Mutations in a nanobody designed against a Cu(I)-responsive transcriptional regulator

The starting design is a nanobody (VHH) of 113 residues, modelled with all three CDR loops against a largely helical surface of a Cu(I)-responsive transcriptional regulator from Gammaproteobacteria. All structures and binding outcomes here are in silico predictions, not measurements.

Target sequence: MTTISDAASQLGVSPHTLRYYEKIKLIPPVAKSAAGRRNYSNNDIVHIQFIKRAQRMQFTLDEIKLLLDLDRSNAAPKPPARALVAEKLTAIEENLQELKQLKRDLTQMLDACVQSSESEVCPIIEGLKHAPSKEKSNDQTHN

Starting binder sequence: QVQLQESGGGLVQPGGSLRLSCAASGTTISNRNLGWYRQAPGKERELVASIFFDGHTEYAESVEGRFTISRDNVKNTLYLQMNSLKPEDTAMYYCRDEVYDSWGQGTQVTVSS

This is the structural model for those sequences.
């Protein structure tokens, strides 16, 4: 039988986090001993590990609740789980493309500054004066 | 790889204030449970303050009313404002994202007369 302190230590979280998860119904109510103390089952530990793993993957609280509900359902969970993960992947890919574009822009500004003479206008300063909307025309291959 | 970098520690007189910062990289700190911990020489590491993903906060009794945890999602930074500092607050301070098992190097806070 596992107390809240033991569960918190085992899971690498605080006891406050465990009580909070129960309060917001992210996990089911934890069984209590005859003395009224919380007694964490193996299933409770697995639920909290699931939550930690989902948070590492950038799922929100609502998305994690949905995934937990799918796990409990008799319905076919794979289509809705695939849809949720596909949405997450699309958002991640969009962010990656934005960061890649930023890296290209900064690299070009730095290279141009390194190649310029001291009498020329600073490409880094000039590039920062431009509105970000010009980055949206990443059809720079739009020849 | 998630990295948390603590800063803002230093030497301060009793009654003084410090603001600790914890800059995060490799993840966003919004929608996370975060905490500040401290470890005094010869003592176990203890939780000082927590902030949950919905903004709810909790504090250790020894610091309640004196310390304030907050986060800035734009700067991706967690803060600990420490007021009315006491010699007993002397410790190495660490920030932590509970979904990861690693600790940073910490920042030293020393309160001495």
């Amino acid at each position: 039988m596992t107390t809240i302190s033991d569960a918190a230590s085992q899971l690498g979280v605080s006891p406050h986090t465990l009580r909070y998860y129960e309060k917001i119904k992210l996990i089911p109510p934890v069984a209590k001993s005859a003395a009224g103390r919380r007694n964490y089952s193996n299933n409770d530990i697995v639920h909290i590990q699931f939550i930690k793993r989902a948070q590492r993957m950038q799922f929100t609280l609502d998305e994690i609740k949905l995934l937990l509900d799918l796990d409990r359902s008799n319905a076919a969970p794979k289509p809705p789980a695939r849809a949720l993960v596909a949405e997450k992947l699309t958002a991640i890919e969009e962010n990656l493309q934005e960061l890649k574009q930023l890296k290209r822009d900064l690299t070009q500004m730095l290279d141009a500054c390194v190649q310029s003479s001291e009498s020329e206008v600073c490409p880094i300063i000039e590039g920062l004066k431009h509105a970000p909307s010009k980055e949206k025309s990443n059809d720079q291959t739009h020849n | 790889q998630v990295q948390l970098q603590e800063s803002g520690g230093g030497l301060v007189q009793p009654g003084g204030s410090l603001r600790l910062s914890c800059a995060a990289s490799g993840t966003t700190i919004s929608n996370r449970n975060l905490g500040w911990y401290r470890q005094a020489p010869g003592k176990e590491r203890e939780l000082v303050a927590s902030i949950f993903f919905d903004g709810h906060t909790e504090y250790a009794e020894s610091v309640e009313g004196r310390f304030t945890i907050s986060r800035d999602n734009v700067k991706n930074t967690l803060y600990l404002q420490m007021n009315s500092l006491k010699p007993e607050d002397t410790a190495m301070y660490y920030c932590r994202d509970e979904v990861y098992d690693s600790w940073g190097q910490g920042t030293q806070v020393t309160v001495s007369s």

Residues are numbered sequentially along each chain rather than by an antibody scheme, and mutations always refer to the binder. In CDR1, N33 hydrogen-bonds to target Y21. CDR2 lies along the helix bearing target H16, T17 and Y20 and reaches target L61. CDR3 spans from the loop at target G12 to S14 across to the helix bearing target K52, Q55 and R56. The starting design is the initial running best.

1. E98F replaces a CDR3 glutamate that hydrogen-bonds to target S14 and T17, packs against target V13, and binds target K52 through its own backbone. The predicted effect on binding is strongly unfavorable, and the mutation is dropped. The model cannot place the variant reliably. A phenyl ring probably suits this site poorly because it adds bulk and cannot replace the carboxylate's hydrogen bonds.

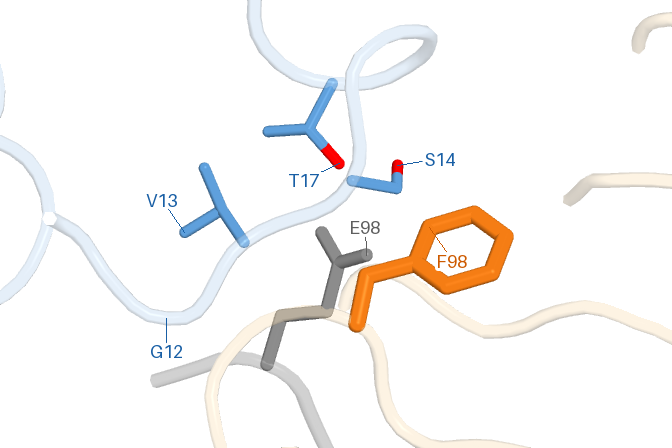
E98F (old side chain gray, new one orange) is shown with target G12, V13, S14 and T17 (blue). Dashes in these pictures mark polar contacts in a single prediction; only those that persist from model to model count as bonds in the text.

2. R96K changes a CDR3 arginine that hydrogen-bonds to the backbone of target G12. Binding is expected to increase, and this variant becomes the running best. K96 only grazes target G12, but binder N31 now packs against target T60, binder R32 rests on target Q55, and binder E58 trades packing for a hydrogen bond to target H16. The slimmer side chain keeps the positive charge and may let the other loops settle more closely.

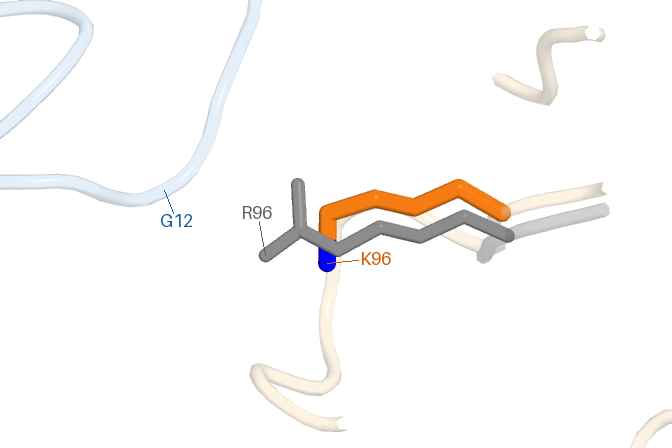
R96K is shown with target G12.

3. T28N/N33S alters two CDR1 residues: T28, which lightly brushes target Q58, and N33, which hydrogen-bonds to target Y21. This binder is predicted to bind far more weakly than the running best and is set aside. No dependable complex emerges. Serine may be too short to reach target Y21, although its effect cannot be separated from that of T28N.

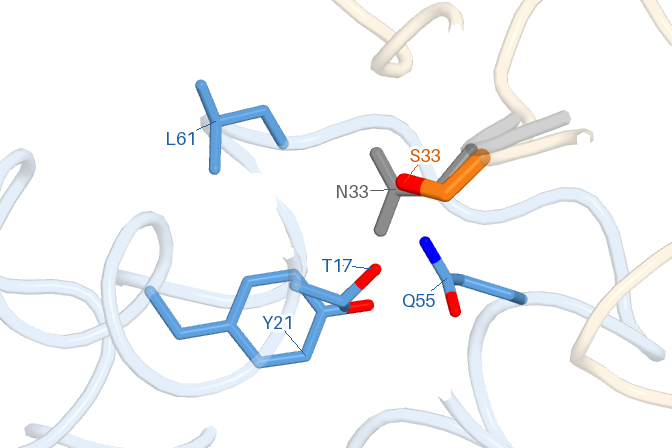
N33S is shown with target T17, Y21, Q55 and L61.

4. F52G/D101E changes the CDR2 phenylalanine that covers target H16, T17 and Y20, and the CDR3 aspartate that forms a salt bridge with target K52. In predicted binding, the pair is a large step backward and is not kept. Its position on the target is uncertain. Glycine removes a whole packing surface, while glutamate retains the charge but may carry it too far out. Either could contribute.

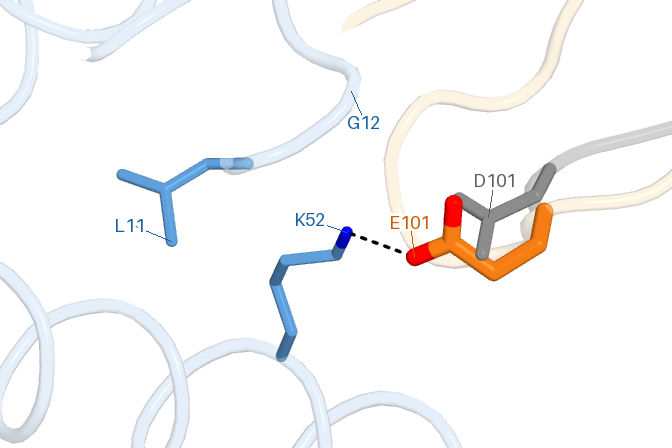
D101E is shown with target L11, G12 and K52.

5. F53N replaces a CDR2 ring that lies against target Y20, I24 and L61. The computed effect on binding is unfavorable, so F53 stays. Of these partners, N53 touches only target L61, and binder N31 and R32 lose their contacts with target T60 and Q55, though binder E58 adds packing on target H16. A small polar amide is probably a poor cover for this hydrophobic patch.

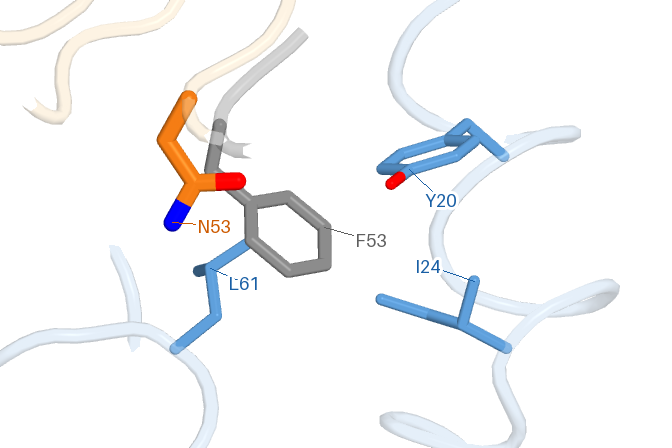
F53N is shown with target Y20, I24 and L61.

6. N33D/F52Y modifies both the CDR1 hydrogen-bond partner of target Y21 and the CDR2 ring over target H16, T17 and Y20. Binding is expected to fall sharply relative to the running best, and neither mutation is carried forward. The model finds no convincing arrangement. Both substitutions roughly preserve shape, which suggests that this region has little tolerance for the new charge, the extra hydroxyl or their combination.

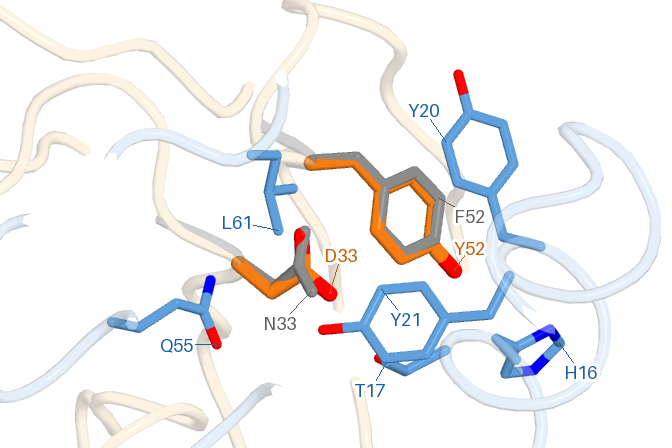
N33D/F52Y, laid onto the earlier design's pose, is shown with target H16, T17, Y20, Y21, Q55 and L61.

7. E98Y replaces the CDR3 glutamate that packs against target V13 and T17 and hydrogen-bonds to target S14, T17 and K52. This binder is modelled as binding much more weakly than the running best and is discarded. As with phenylalanine, its placement is unreliable. A hydroxyl at the far end of a ring apparently cannot stand in for a compact, charged acceptor.

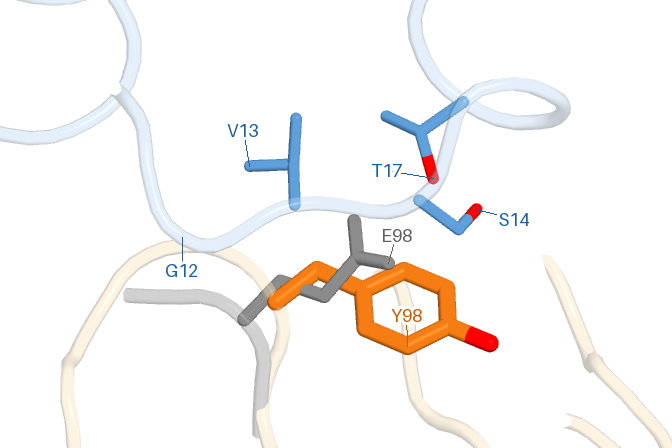
E98Y, laid onto the earlier design's pose, is shown with target G12, V13, S14 and T17.

8. E98D shortens the same glutamate, which bridges target S14 and T17, by one methylene. For predicted binding this is a step backward, and E98 is retained. D98 still contacts target V13, T17 and K52 but loses its hydrogen bonds to target S14. Binder K96 gains a bond to target G12, while binder N31 loses target T60 and binder E58 loses its bond to target H16. Aspartate costs less than either aromatic residue, suggesting that the site needs both the carboxylate and the reach of glutamate.

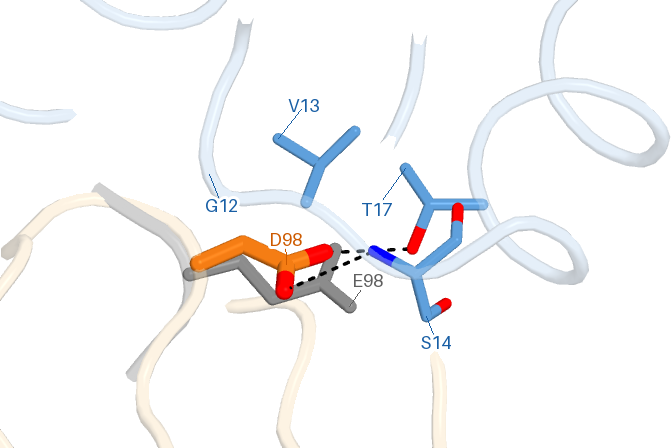
E98D is shown with target G12, V13, S14 and T17.

9. E58R reverses the charge of the CDR2 residue that hydrogen-bonds to target H16. The prediction for binding is strongly unfavorable, and the running best is unchanged. No trustworthy binding mode is found. Arginine cannot accept a hydrogen bond from histidine as glutamate can, and its long cationic side chain may also sit badly near target K23.

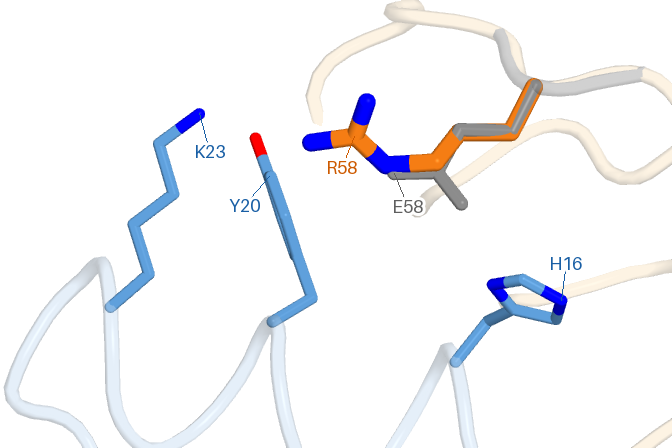
E58R, laid onto the earlier design's pose, is shown with target H16, Y20 and K23.

10. N33T/F52R changes the CDR1 asparagine bonded to target Y21 and the CDR2 phenylalanine resting on target H16, T17 and Y20. Binding is expected to decrease greatly, so the pair is dropped. The complex cannot be modelled with confidence. Threonine is shorter than asparagine and branched, and arginine puts a flexible, charged group where a flat nonpolar face lay. Their individual costs are unknown.

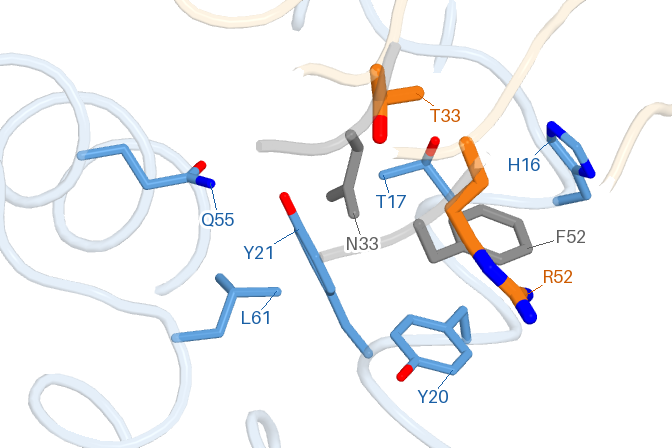
N33T/F52R is shown with target H16, T17, Y20, Y21, Q55 and L61.

11. N33P/Y100V replaces the CDR1 partner of target Y21 and a CDR3 tyrosine that packs against target R56. This binder is predicted to bind far more weakly than the running best and is not kept. P33 touches target T17 but makes no hydrogen bond to target Y21, and V100 scarcely reaches target R56. Binder N31 and R32 also lose their packing. Proline may distort CDR1 and valine may be too short, so the loss could arise in either loop.

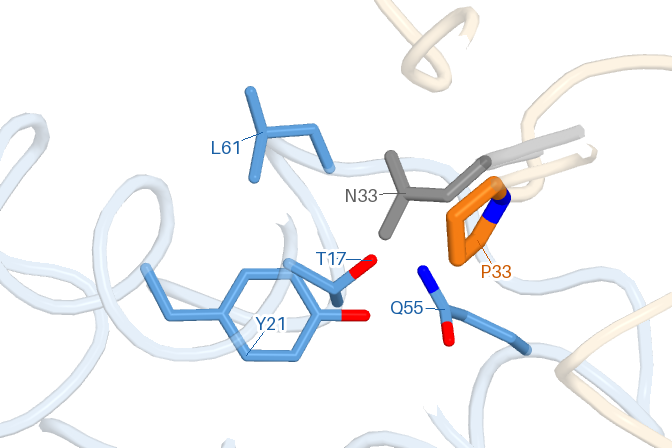
N33P is shown with target T17, Y21, Q55 and L61.

12. V99F enlarges a CDR3 valine that packs against target K52 and Q55 and hydrogen-bonds through its backbone to target R56. In computed binding it is a step down from the running best, and V99 remains. F99 packs against all three residues but loses the backbone bond. In CDR1, N31 exchanges target T60 for a bond to the backbone of target F59, and R32 lets go of target Q55. The ring seems to gain surface at the cost of shifting the loops.

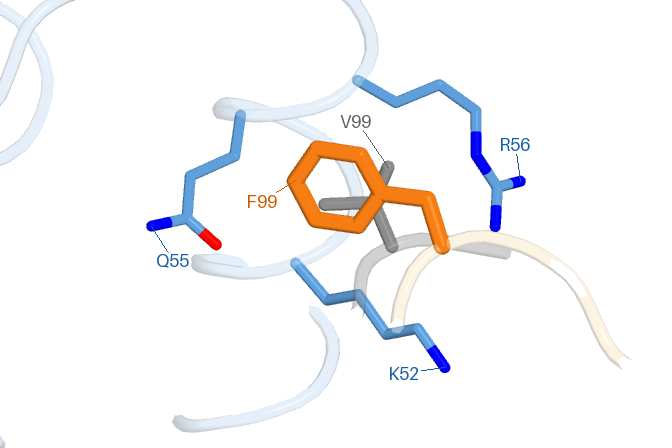
V99F is shown with target K52, Q55 and R56.

13. V99Y places tyrosine at the same CDR3 position, where valine meets target K52, Q55 and R56. The predicted effect on binding is very unfavorable, and the mutation is set aside. The model gives no reliable placement. Together with V99F, this suggests limited room against the helix, with the hydroxyl adding further length and a need for a polar partner.

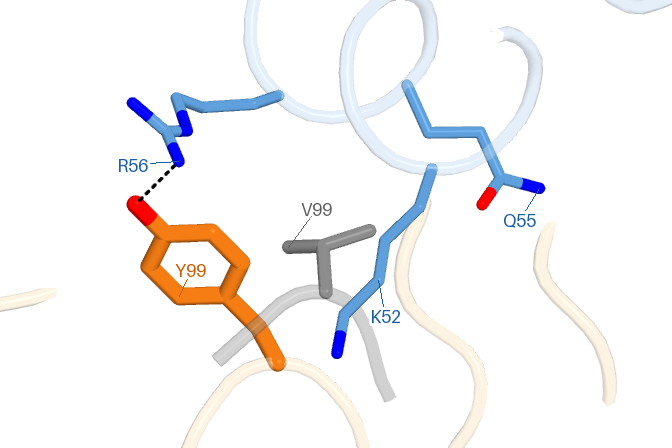
V99Y is shown with target K52, Q55 and R56.

14. R32S shortens a CDR1 arginine that packs against target Q55 and hydrogen-bonds to its backbone. Binding is expected to increase, and the variant becomes the running best, now with R32S/R96K. S32 makes only glancing contact, but binder N31 now hydrogen-bonds to the backbones of target Q55 and F59, and binder K96 to that of target G12. Packing of binder N31 on target T60 and binder F53 on target I24 is lost. Serine may give N31 room to approach, and it removes a positive charge near target R56.

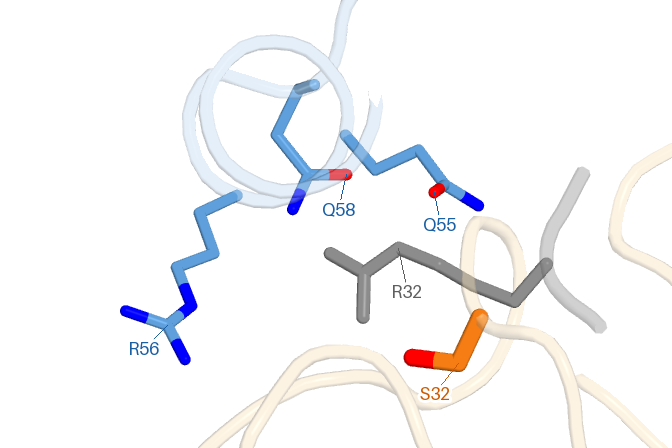
R32S is shown with target Q55, R56 and Q58.

15. D54Y/V99I changes a CDR2 aspartate that hydrogen-bonds to target Y20 and packs against target Y20 and L61, along with the CDR3 valine beside target Q55 and R56. This binder is predicted to bind much more weakly than the running best and is discarded. Y54 leaves target Y20, instead packing on target L61 and bonding to its backbone, while I99 preserves the valine's contacts. The lost hold on target Y20 is a plausible cause, but neither mutation is tested alone.

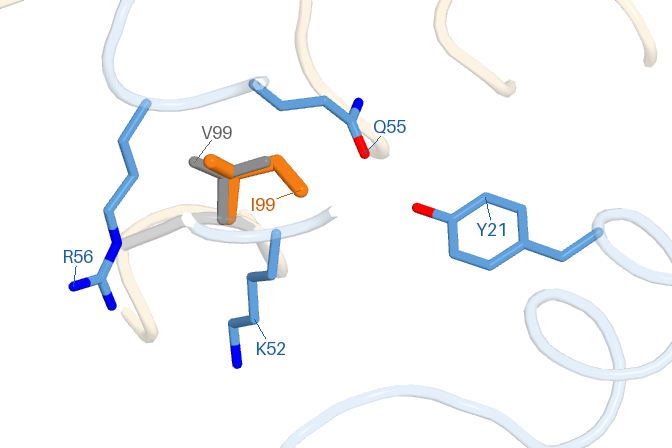
V99I is shown with target Y21, K52, Q55 and R56.

16. D54T/Y100L replaces the CDR2 aspartate that meets target Y20 and L61 and the CDR3 tyrosine lying on target R56. In predicted binding, the pair is an improvement and becomes the running best. T54 gives up target L61 but keeps both the hydrogen bond and the packing with target Y20. L100 still packs against target R56, and binder F53 gains target L26. Target R56 loses its bond to the backbone of binder V99 and its salt bridge with binder D101. The contacts therefore do not clearly explain the gain, and neither mutation can be credited alone.

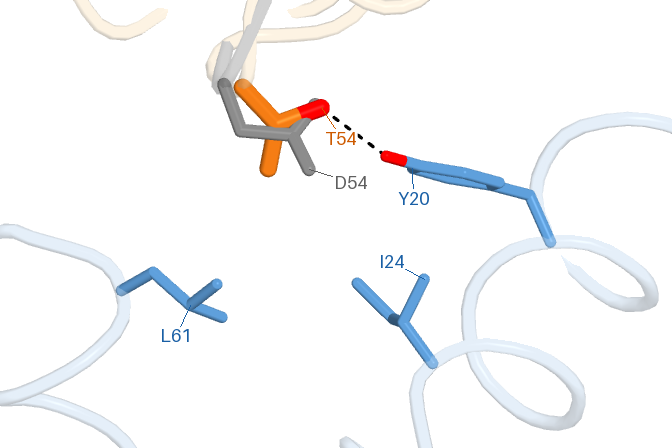
D54T is shown with target Y20, I24 and L61.

The best design overall is variant 16, which carries R32S/D54T/R96K/Y100L. It is predicted to bind far better than the starting design, and its interface is modelled with confidence.

Final binder sequence: QVQLQESGGGLVQPGGSLRLSCAASGTTISNSNLGWYRQAPGKERELVASIFFTGHTEYAESVEGRFTISRDNVKNTLYLQMNSLKPEDTAMYYCKDEVLDSWGQGTQVTVSS

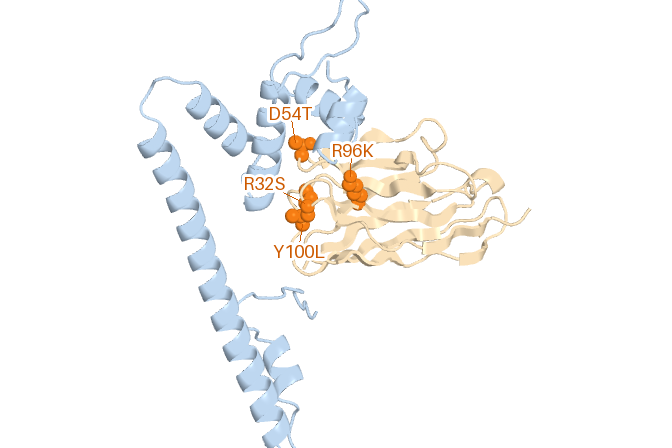
The final complex is shown with the target in pale blue, the binder in pale orange and the side chains that differ from the start as orange spheres.

Against this target, the predictions favor precisely placed polar groups around a hydrophobic CDR2 contact. The clearest preferences are glutamate at binder position 98, long enough to reach target S14 and T17, glutamate at 58 for target H16, and phenylalanine at 53 for the patch around target L26, L61 and I64. Binder N33 on target Y21, F52 on target T17 and Y20, and the D101 salt bridge to target K52 also appear worth keeping, although they are only mutated in pairs.

At binder position 32, the predictions favor a small serine, with N31 bonding to the target backbone. They prefer lysine to arginine at 96 and compact valine to aromatic residues at 99. A small hydrogen-bonding residue at 54 for target Y20 and leucine at 100 against target R56 are favored as a pair. They disfavor aromatic rings at 98 and 99, a shortened acid at 98, a positive charge at 58 and a small polar residue at 53.